# A nanobody against a DUF3806 domain-containing protein

The target is a DUF3806 domain-containing protein from Propionibacteriaceae.

Target sequence: MSEDFHTFDHPEANPPLIEPLDEEGREFLAEALEVAVALRLPEGMAELSQLFNDRREQWFAMGEDERPDPNDFITAVSVLVGQRLAQTLGVDWVIYTDDEGTDLALQVPADRLHEAQNLYIFPLDGIASRWPQDGDGDVLAYYEGVTRYVREQLK

Starting nanobody, numbered sequentially along the chain: QVQLQESGGGLEQAGDSLRLSCAASGLTSSKYPMGWFRQAPGKEREFVAYINERIQTTYYTNSVKGRFTISRDNAKNTVYLQMNSLKPEDTAVYYCARASPSLTSSSERYYAYWGQGTQVTVSS

Structure prediction before any mutation:
């Protein structure tokens, strides 16, 4: 978990700009969830993790000219995992902007935490980073690891 | 903040090649996909190509596949579009864009940062 610094706030960085989810962000999440339904992605995290890794291995086994664009699939998995994290942890999506750019994040408010700073989770980057050949393809470990880490930080 | 500047546009003849460059300024990371879009007069802006090194993917719209190549030089913070076998229908203003967050898509709505564009004109 600590190895994936893209999933949590980094205390030595400049403070981020945090904004509420806007209309475009809400539409993005809704469309990704519609894609998840259209692709019949499983509701259980273990089954989703197996499907993600199976599709990932199949995709890398294809010749480069035969590979379809994986983006809609990866995005749909990312948003499903993020929504499940939001439900499990009782947190909301925000727009997170720092020196590297803008991302969608889940915010764990500081008043629920031992530390005096908000904690941020980045499911889109977290899932995308597990797709490359040197990634582990393990969506379930990501979900369980984030959940465990956040729960350990709660008051 | 992230600023993008396209260059390399010009007047070419059909069958020629041209390389566009997109220089990024400010702090950027290779984790964010980069894309090229184009807009012909009187038409909607359309997707051309993207590169996403995080998921090891490049993708092209059908009309340019096999002719155009997108590439990225992270040391120079620059993205290129190599355009071979140019056709008059490639005439457009070409825009460089960076996705935000770590998304990749042919839809322009996933791109938060845009350059000002460079004109490519291909005569028959």
């Amino acid at each position: 978990m600590s190895e994936d610094f893209h999933t949590f706030d980094h205390p030595e960085a400049n403070p981020p700009l945090i904004e509420p989810l806007d209309e475009e962000g809400r539409e993005f999440l809704a469309e990704a969830l519609e894609v998840a339904v259209a692709l019949r992605l499983p509701e259980g995290m273990a089954e989703l993790s197996q499907l993600f890794n199976d599709r990932r291995e199949q995709w890398f086994a294809m010749g480069e000219d035969e590979r379809p664009d994986p983006n809609d699939f990866i995005t749909a998995v990312s948003v499903l995992v993020g929504q499940r994290l939001a439900q499990t942890l009782g947190v909301d999506w925000v727009i997170y902007t720092d020196d590297e750019g803008t991302d969608l994040a889940l915010q764990v408010p500081a008043d629920r935490l031992h530390e005096a700073q908000n904690l941020y989770i980045f499911p889109l980057d977290g899932i995308a980073s597990r797709w490359p050949q040197d990634g582990d393809g393990d969506v379930l470990a990501y979900y369980e690891g984030v959940t465990r880490y956040v729960r350990e930080q709660l008051k | 903040q992230v600023q993008l500047q396209e260059s390399g546009g010009g007047l070419e003849q059909a069958g020629d090649s041209l390389r566009l460059s997109c220089a990024a300024s400010g702090l950027t990371s290779s984790k964010y996909p980069m894309g090229w879009f184009r807009q012909a007069p009187g038409k909607e802006r359309e997707f051309v190509a993207y590169i996403n090194e995080r998921i090891q993917t490049t993708y092209y719209t059908n009309s340019v596949k096999g002719r155009f190549t997108i590439s990225r030089d992270n040391a120079k913070n620059t993205v290129y579009l190599q355009m071979n076998s140019l056709k008059p229908e490639d005439t457009a203003v070409y825009y460089c864009a960076r996705a935000s967050p770590s998304l990749t898509s042919s839809s322009e709505r996933y791109y938060a940062y845009w350059g000002q564009g460079t004109q490519v004109t291909v005569s028959s």

Every structure and effect described here was computed by a prediction model, and none was measured.

## Trial 1: Y to D at position 32

With Y to D at position 32, in CDR1, predicted binding deteriorated. The tyrosine had packed against target E100, and the variant could not be placed reliably. Losing the ring and putting a carboxylate near a glutamate may both have hurt.

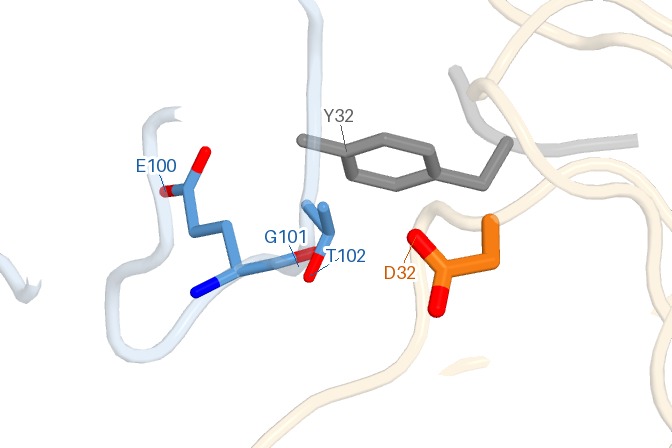
Y to D at position 32 near target E100, G101 and T102, with the old side chain gray, the new one orange and target residues blue. These views use one predicted model apiece and draw its polar contacts as dashes; some don't hold up in repeat predictions, and the text doesn't count them.

## Trial 2: Y to H at position 32 and Q to H at position 56

Y to H at position 32, together with Q to H at position 56 in CDR2, weakened predicted binding. The original residues had rested on target E100 and P132, respectively. The variant's binding mode was uncertain, and neither histidine could be blamed alone.

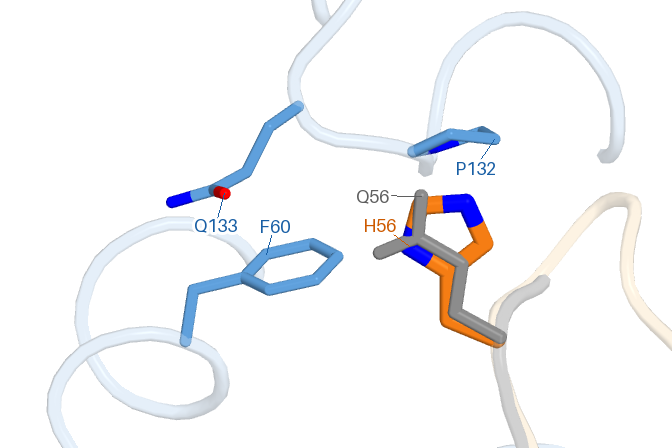
Q to H at position 56, with target F60, P132 and Q133.

## Trial 3: Y to R at position 59

Introducing Y to R at position 59, in CDR2, lowered predicted binding. The ring had lain against target D69. Arginine might have paired with that aspartate, but no dependable complex emerged, suggesting that ring packing mattered more than complementary charge.

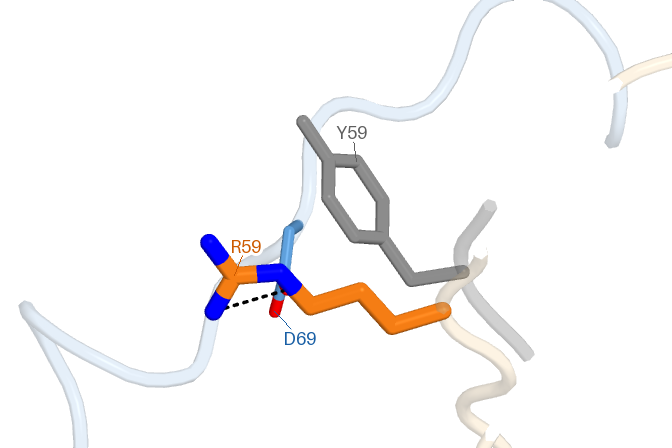
Y to R at position 59, with target D69.

## Trial 4: T to V at position 57

After T to V at position 57, in CDR2, the binder showed a predicted gain in affinity over the reference, still the starting design. Threonine had touched target P70, while valine also reached W59. Swapping a hydroxyl for a methyl preserved the shape and probably suited these nonpolar rings better. This variant became the reference.

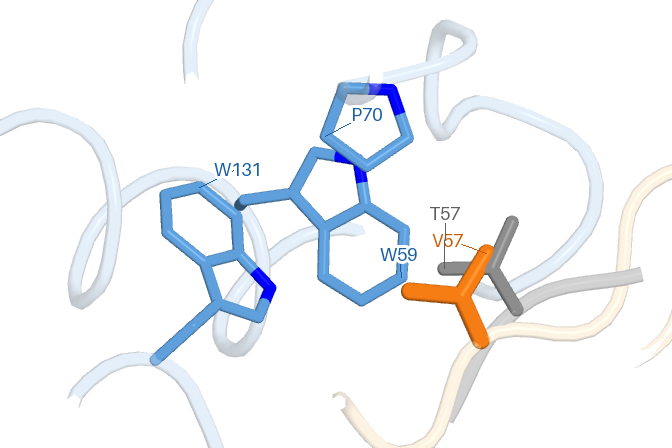
T to V at position 57, with target W59, P70 and W131.

## Trial 5: I to Y at position 55

I to Y at position 55, in CDR2, made for a far worse predicted binder. Isoleucine had nestled against target A128 and W131, whereas the tyrosine variant had no trustworthy placement. The long, polar-tipped ring was presumably a poor fit for this hydrophobic spot.

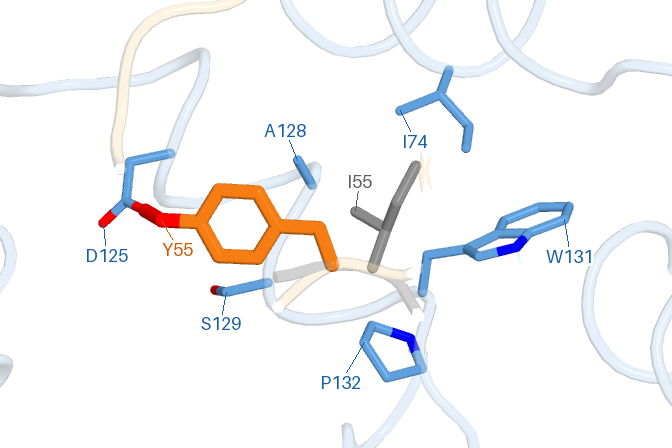
I to Y at position 55, with target I74, A128, W131 and their neighbors.

## Trial 6: Y to W at position 110

With Y to W at position 110, in CDR3, predicted binding improved. Tyrosine had packed on target F28 and hydrogen-bonded to E31. Tryptophan lost that bond but spread across E24, E27 and F28, and covering more of this helix probably explained the gain. The mutation was carried forward.

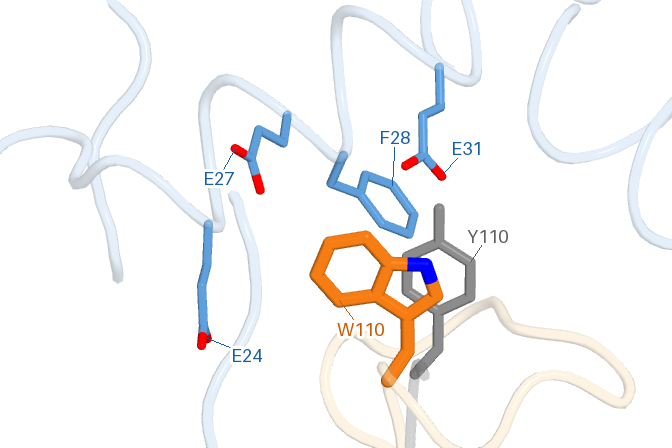
Y to W at position 110, with target E24, E27, F28 and E31.

## Trial 7: S to N at position 102

S to N at position 102, in CDR3, sharply weakened predicted binding. Serine had hydrogen-bonded to target D103 through both backbone and side chain. Asparagine kept only the side-chain bond, and binder P101 lost its packing on D103. The longer side chain may have pushed the loop off this strand.

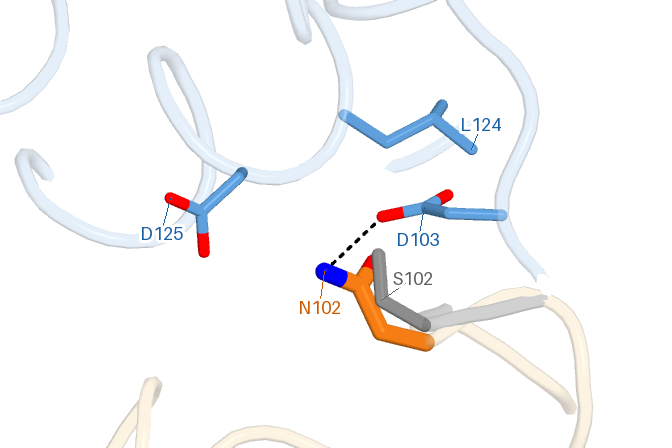
S to N at position 102, with target D103, L124 and D125.

## Trial 8: P to F at position 101

Introducing P to F at position 101, in CDR3, raised predicted binding. Proline had touched target F28, D103 and L124. Phenylalanine left L124, kept the others and added E24, I95 and L104, apparently filling a largely hydrophobic space between helix and strand.

The surroundings shifted too. Binder R98 and S100 lost hydrogen bonds to the target backbone, while S100 found target E24 and binder K31 formed a salt bridge with target E100. This variant became the reference.

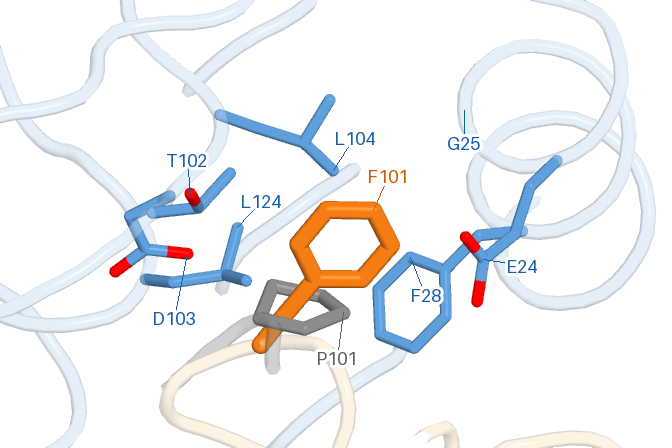
P to F at position 101, with target E24, F28, D103, L104, L124 and their neighbors.

## Trial 9: R to T at position 54

After R to T at position 54, in CDR2, predicted affinity was about level with the reference. Arginine had formed a salt bridge with target D125 and touched S129, while threonine simply packed on A128 and S129. The bridge seemed to contribute little, but the reference kept its arginine.

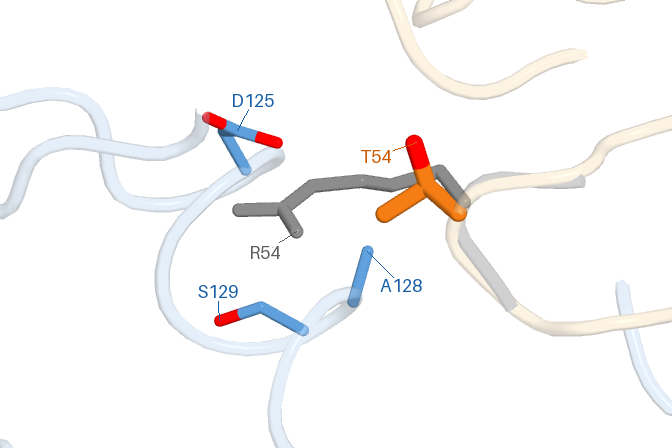
R to T at position 54, with target D125, A128 and S129.

## Trial 10: Q to I at position 56

Q to I at position 56 made for a worse predicted binder. Glutamine had packed on target F60 and P132 and hydrogen-bonded to the Q133 backbone. Isoleucine retained only P132. That hydrogen bond had also vanished in trial 9 without evident cost, so the shorter reach and lost F60 packing may have mattered more.

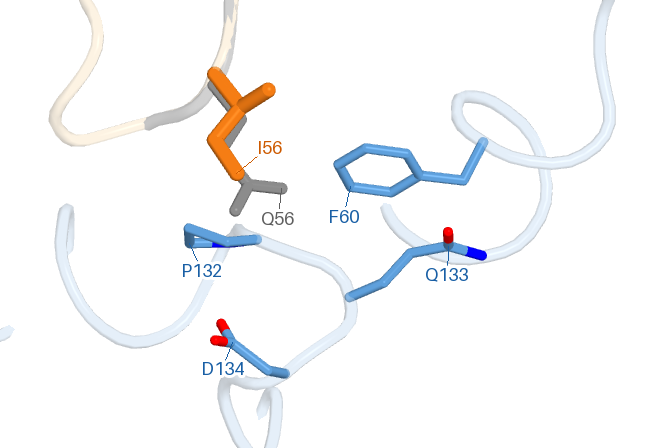
Q to I at position 56, with target F60, P132, Q133 and D134.

## Trial 11: R to K at position 109

With R to K at position 109, in CDR3, predicted binding was essentially unchanged. Arginine had bridged target E27 and E31, while lysine paired with E31 alone. Either positive side chain appeared adequate beside this acidic helix, and arginine stayed.

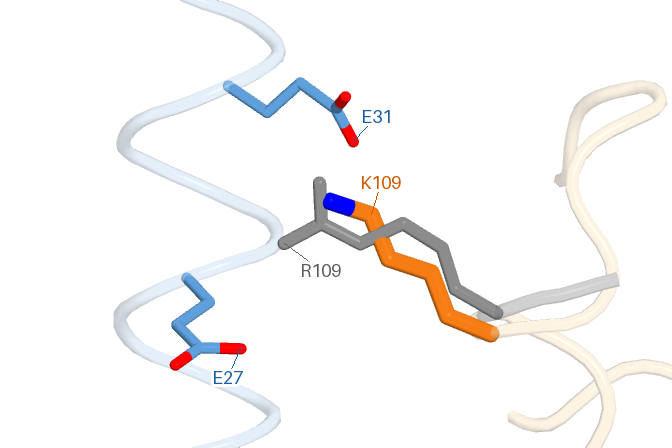
R to K at position 109, with target E27 and E31.

## Trial 12: Y to L at position 50 and F to L at position 101

Y to L at position 50, in CDR2, combined with F to L at position 101, weakened predicted binding. Binder L50 still touched target N71 but lost the tyrosine's packing and hydrogen bond with D69. Binder L101 traded target E24 and I95 for T102 and L124. Binder I55 also slipped off target I74 and W131. Either lost ring could have been responsible.

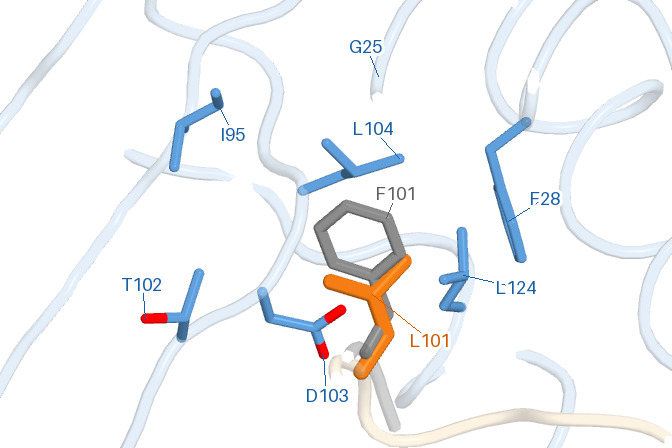
F to L at position 101, with target F28, I95, T102, D103, L104, L124 and G25.

## Trial 13: I to Y at position 55 and S to T at position 106

Introducing I to Y at position 55 with S to T at position 106, in CDR3, lowered predicted binding. Tyrosine hydrogen-bonded to target D125 and lay on A128 and S129, abandoning the isoleucine's contacts with I74 and W131. Either residue at binder position 106 only grazed target D69. Given trial 5, the tyrosine was the likelier cause.

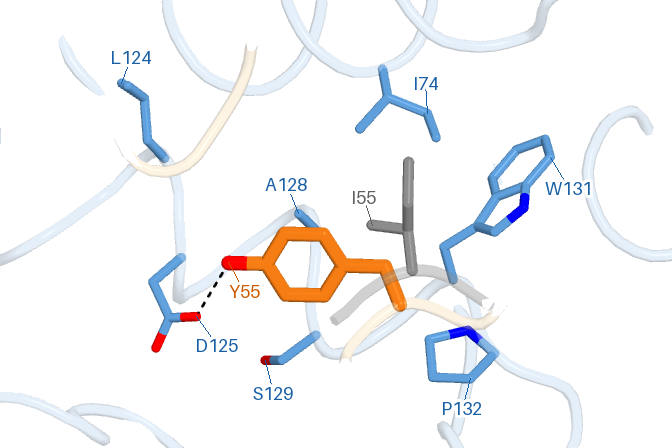
I to Y at position 55, with target I74, D125, A128, S129, W131 and their neighbors.

## Trial 14: F to Y at position 101 and W to F at position 110

After F to Y at position 101 and W to F at position 110, predicted affinity roughly matched the reference. Binder Y101 lost target I95 but hydrogen-bonded to the G25 backbone. Binder F110 covered the same helix residues as tryptophan, without the hydrogen bond to target E31 that the indole had by then acquired. Aromatic packing seemed to be what counted, although opposing effects could have cancelled. Neither mutation was kept.

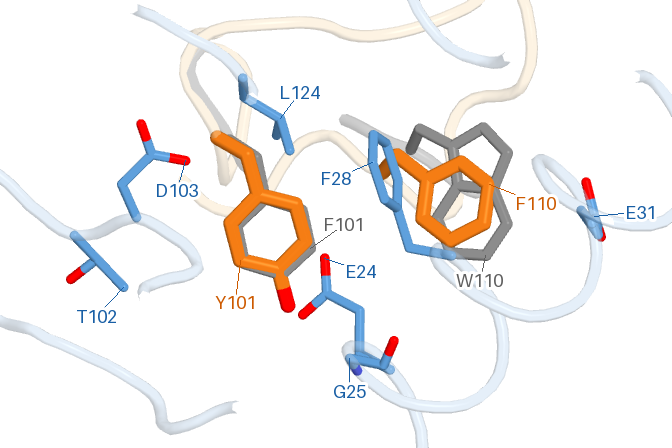
F to Y at position 101 and W to F at position 110, with target E24, G25, F28, E31, D103 and their neighbors.

## Trial 15: L to F at position 27

L to F at position 27, in CDR1, left predicted binding about the same. Leucine had packed on target D99, while phenylalanine merely brushed D99 and E100. Binder T28 gained a backbone hydrogen bond with target E100. This acidic loop apparently offered a ring little, and leucine was retained.

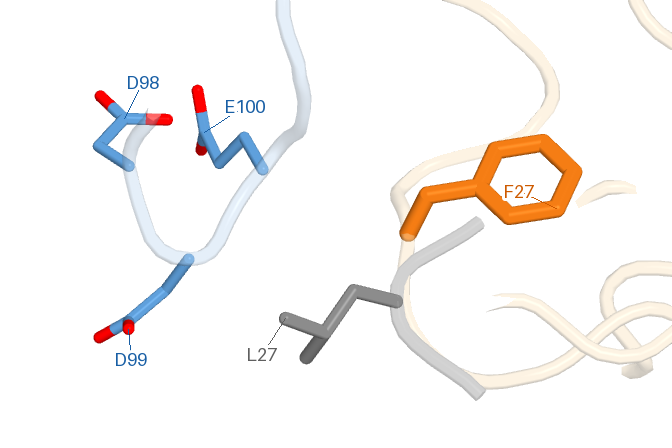
L to F at position 27, with target D98, D99 and E100.

## Trial 16: Y to H at position 50 and S to T at position 102

With Y to H at position 50 and S to T at position 102, predicted binding improved. Histidine gave up the tyrosine's packing on target D69 but hydrogen-bonded to both D69 and N71, while binder T104 lost its bond to N71. Binder T102 kept the serine's hydrogen bonds to target D103 and added packing there, plausibly through its extra methyl. Their contributions could not be separated, and both entered the reference.

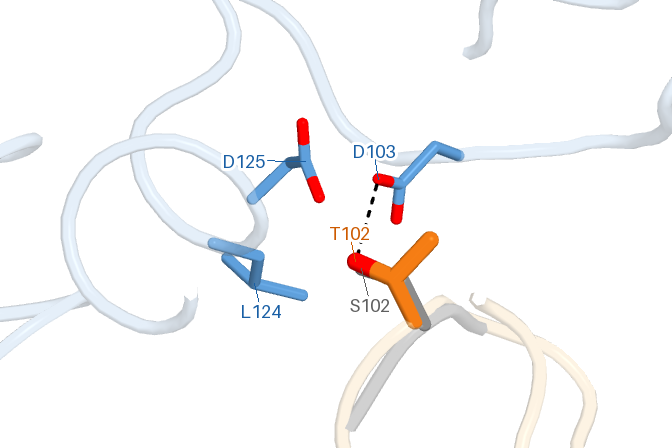
S to T at position 102, with target D103, L124 and D125.

## Trial 17: R to L at position 54

R to L at position 54 had little effect on predicted binding. Leucine replaced salt bridges to target E3 and D125 with packing on D125 and A128. Binder K31 and T102 picked up D125, perhaps compensating, although binder T102 lost its backbone bond to target D103. The reference was left as it was.

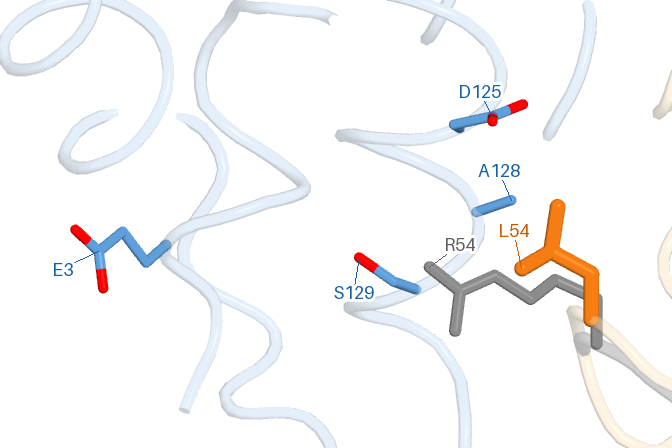
R to L at position 54, with target E3, D125, A128 and S129.

## What this target wants from a binder

The best design came from trial 16 and carried H50, V57, F101, T102 and W110. It had a confidently modelled interface and was predicted to bind far better than the starting nanobody.

Final sequence: QVQLQESGGGLEQAGDSLRLSCAASGLTSSKYPMGWFRQAPGKEREFVAHINERIQVTYYTNSVKGRFTISRDNAKNTVYLQMNSLKPEDTAVYYCARASFTLTSSSERWYAYWGQGTQVTVSS

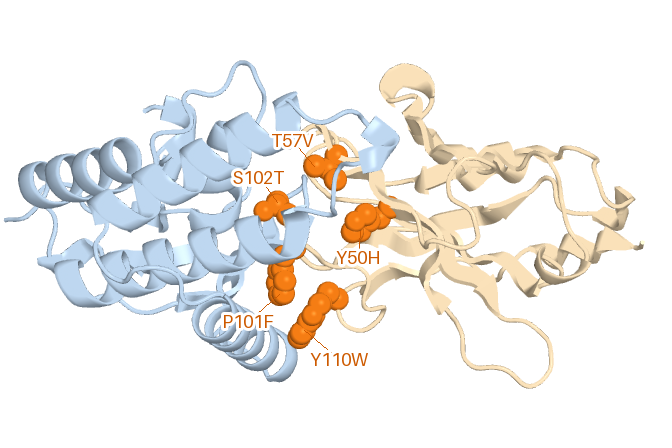
The final complex, with the target pale blue, the binder pale orange and side chains that differ from the start shown as orange spheres.

In CDR3, the predictions favor aromatic rings at positions 101 and 110 around target F28, and a small hydroxyl side chain at 102 against target D103. In CDR2, they favor compact hydrophobic residues: isoleucine at 55 against target I74, A128 and W131, and valine at 57 against target W59 and P70. They also favor keeping binder Y32, Q56 and Y59. A hydrogen-bonding ring at 50 appears to suit target D69 and N71, though that position was never changed alone.

The predictions disfavor aspartate at binder position 32, tyrosine at 55, isoleucine at 56, arginine at 59 and asparagine at 102. Positions 27, 54 and 109 tolerated the substitutions tried. Acidic as this target is, the predicted gains went with closer packing and well-placed hydrogen bonds, and none required added positive charge.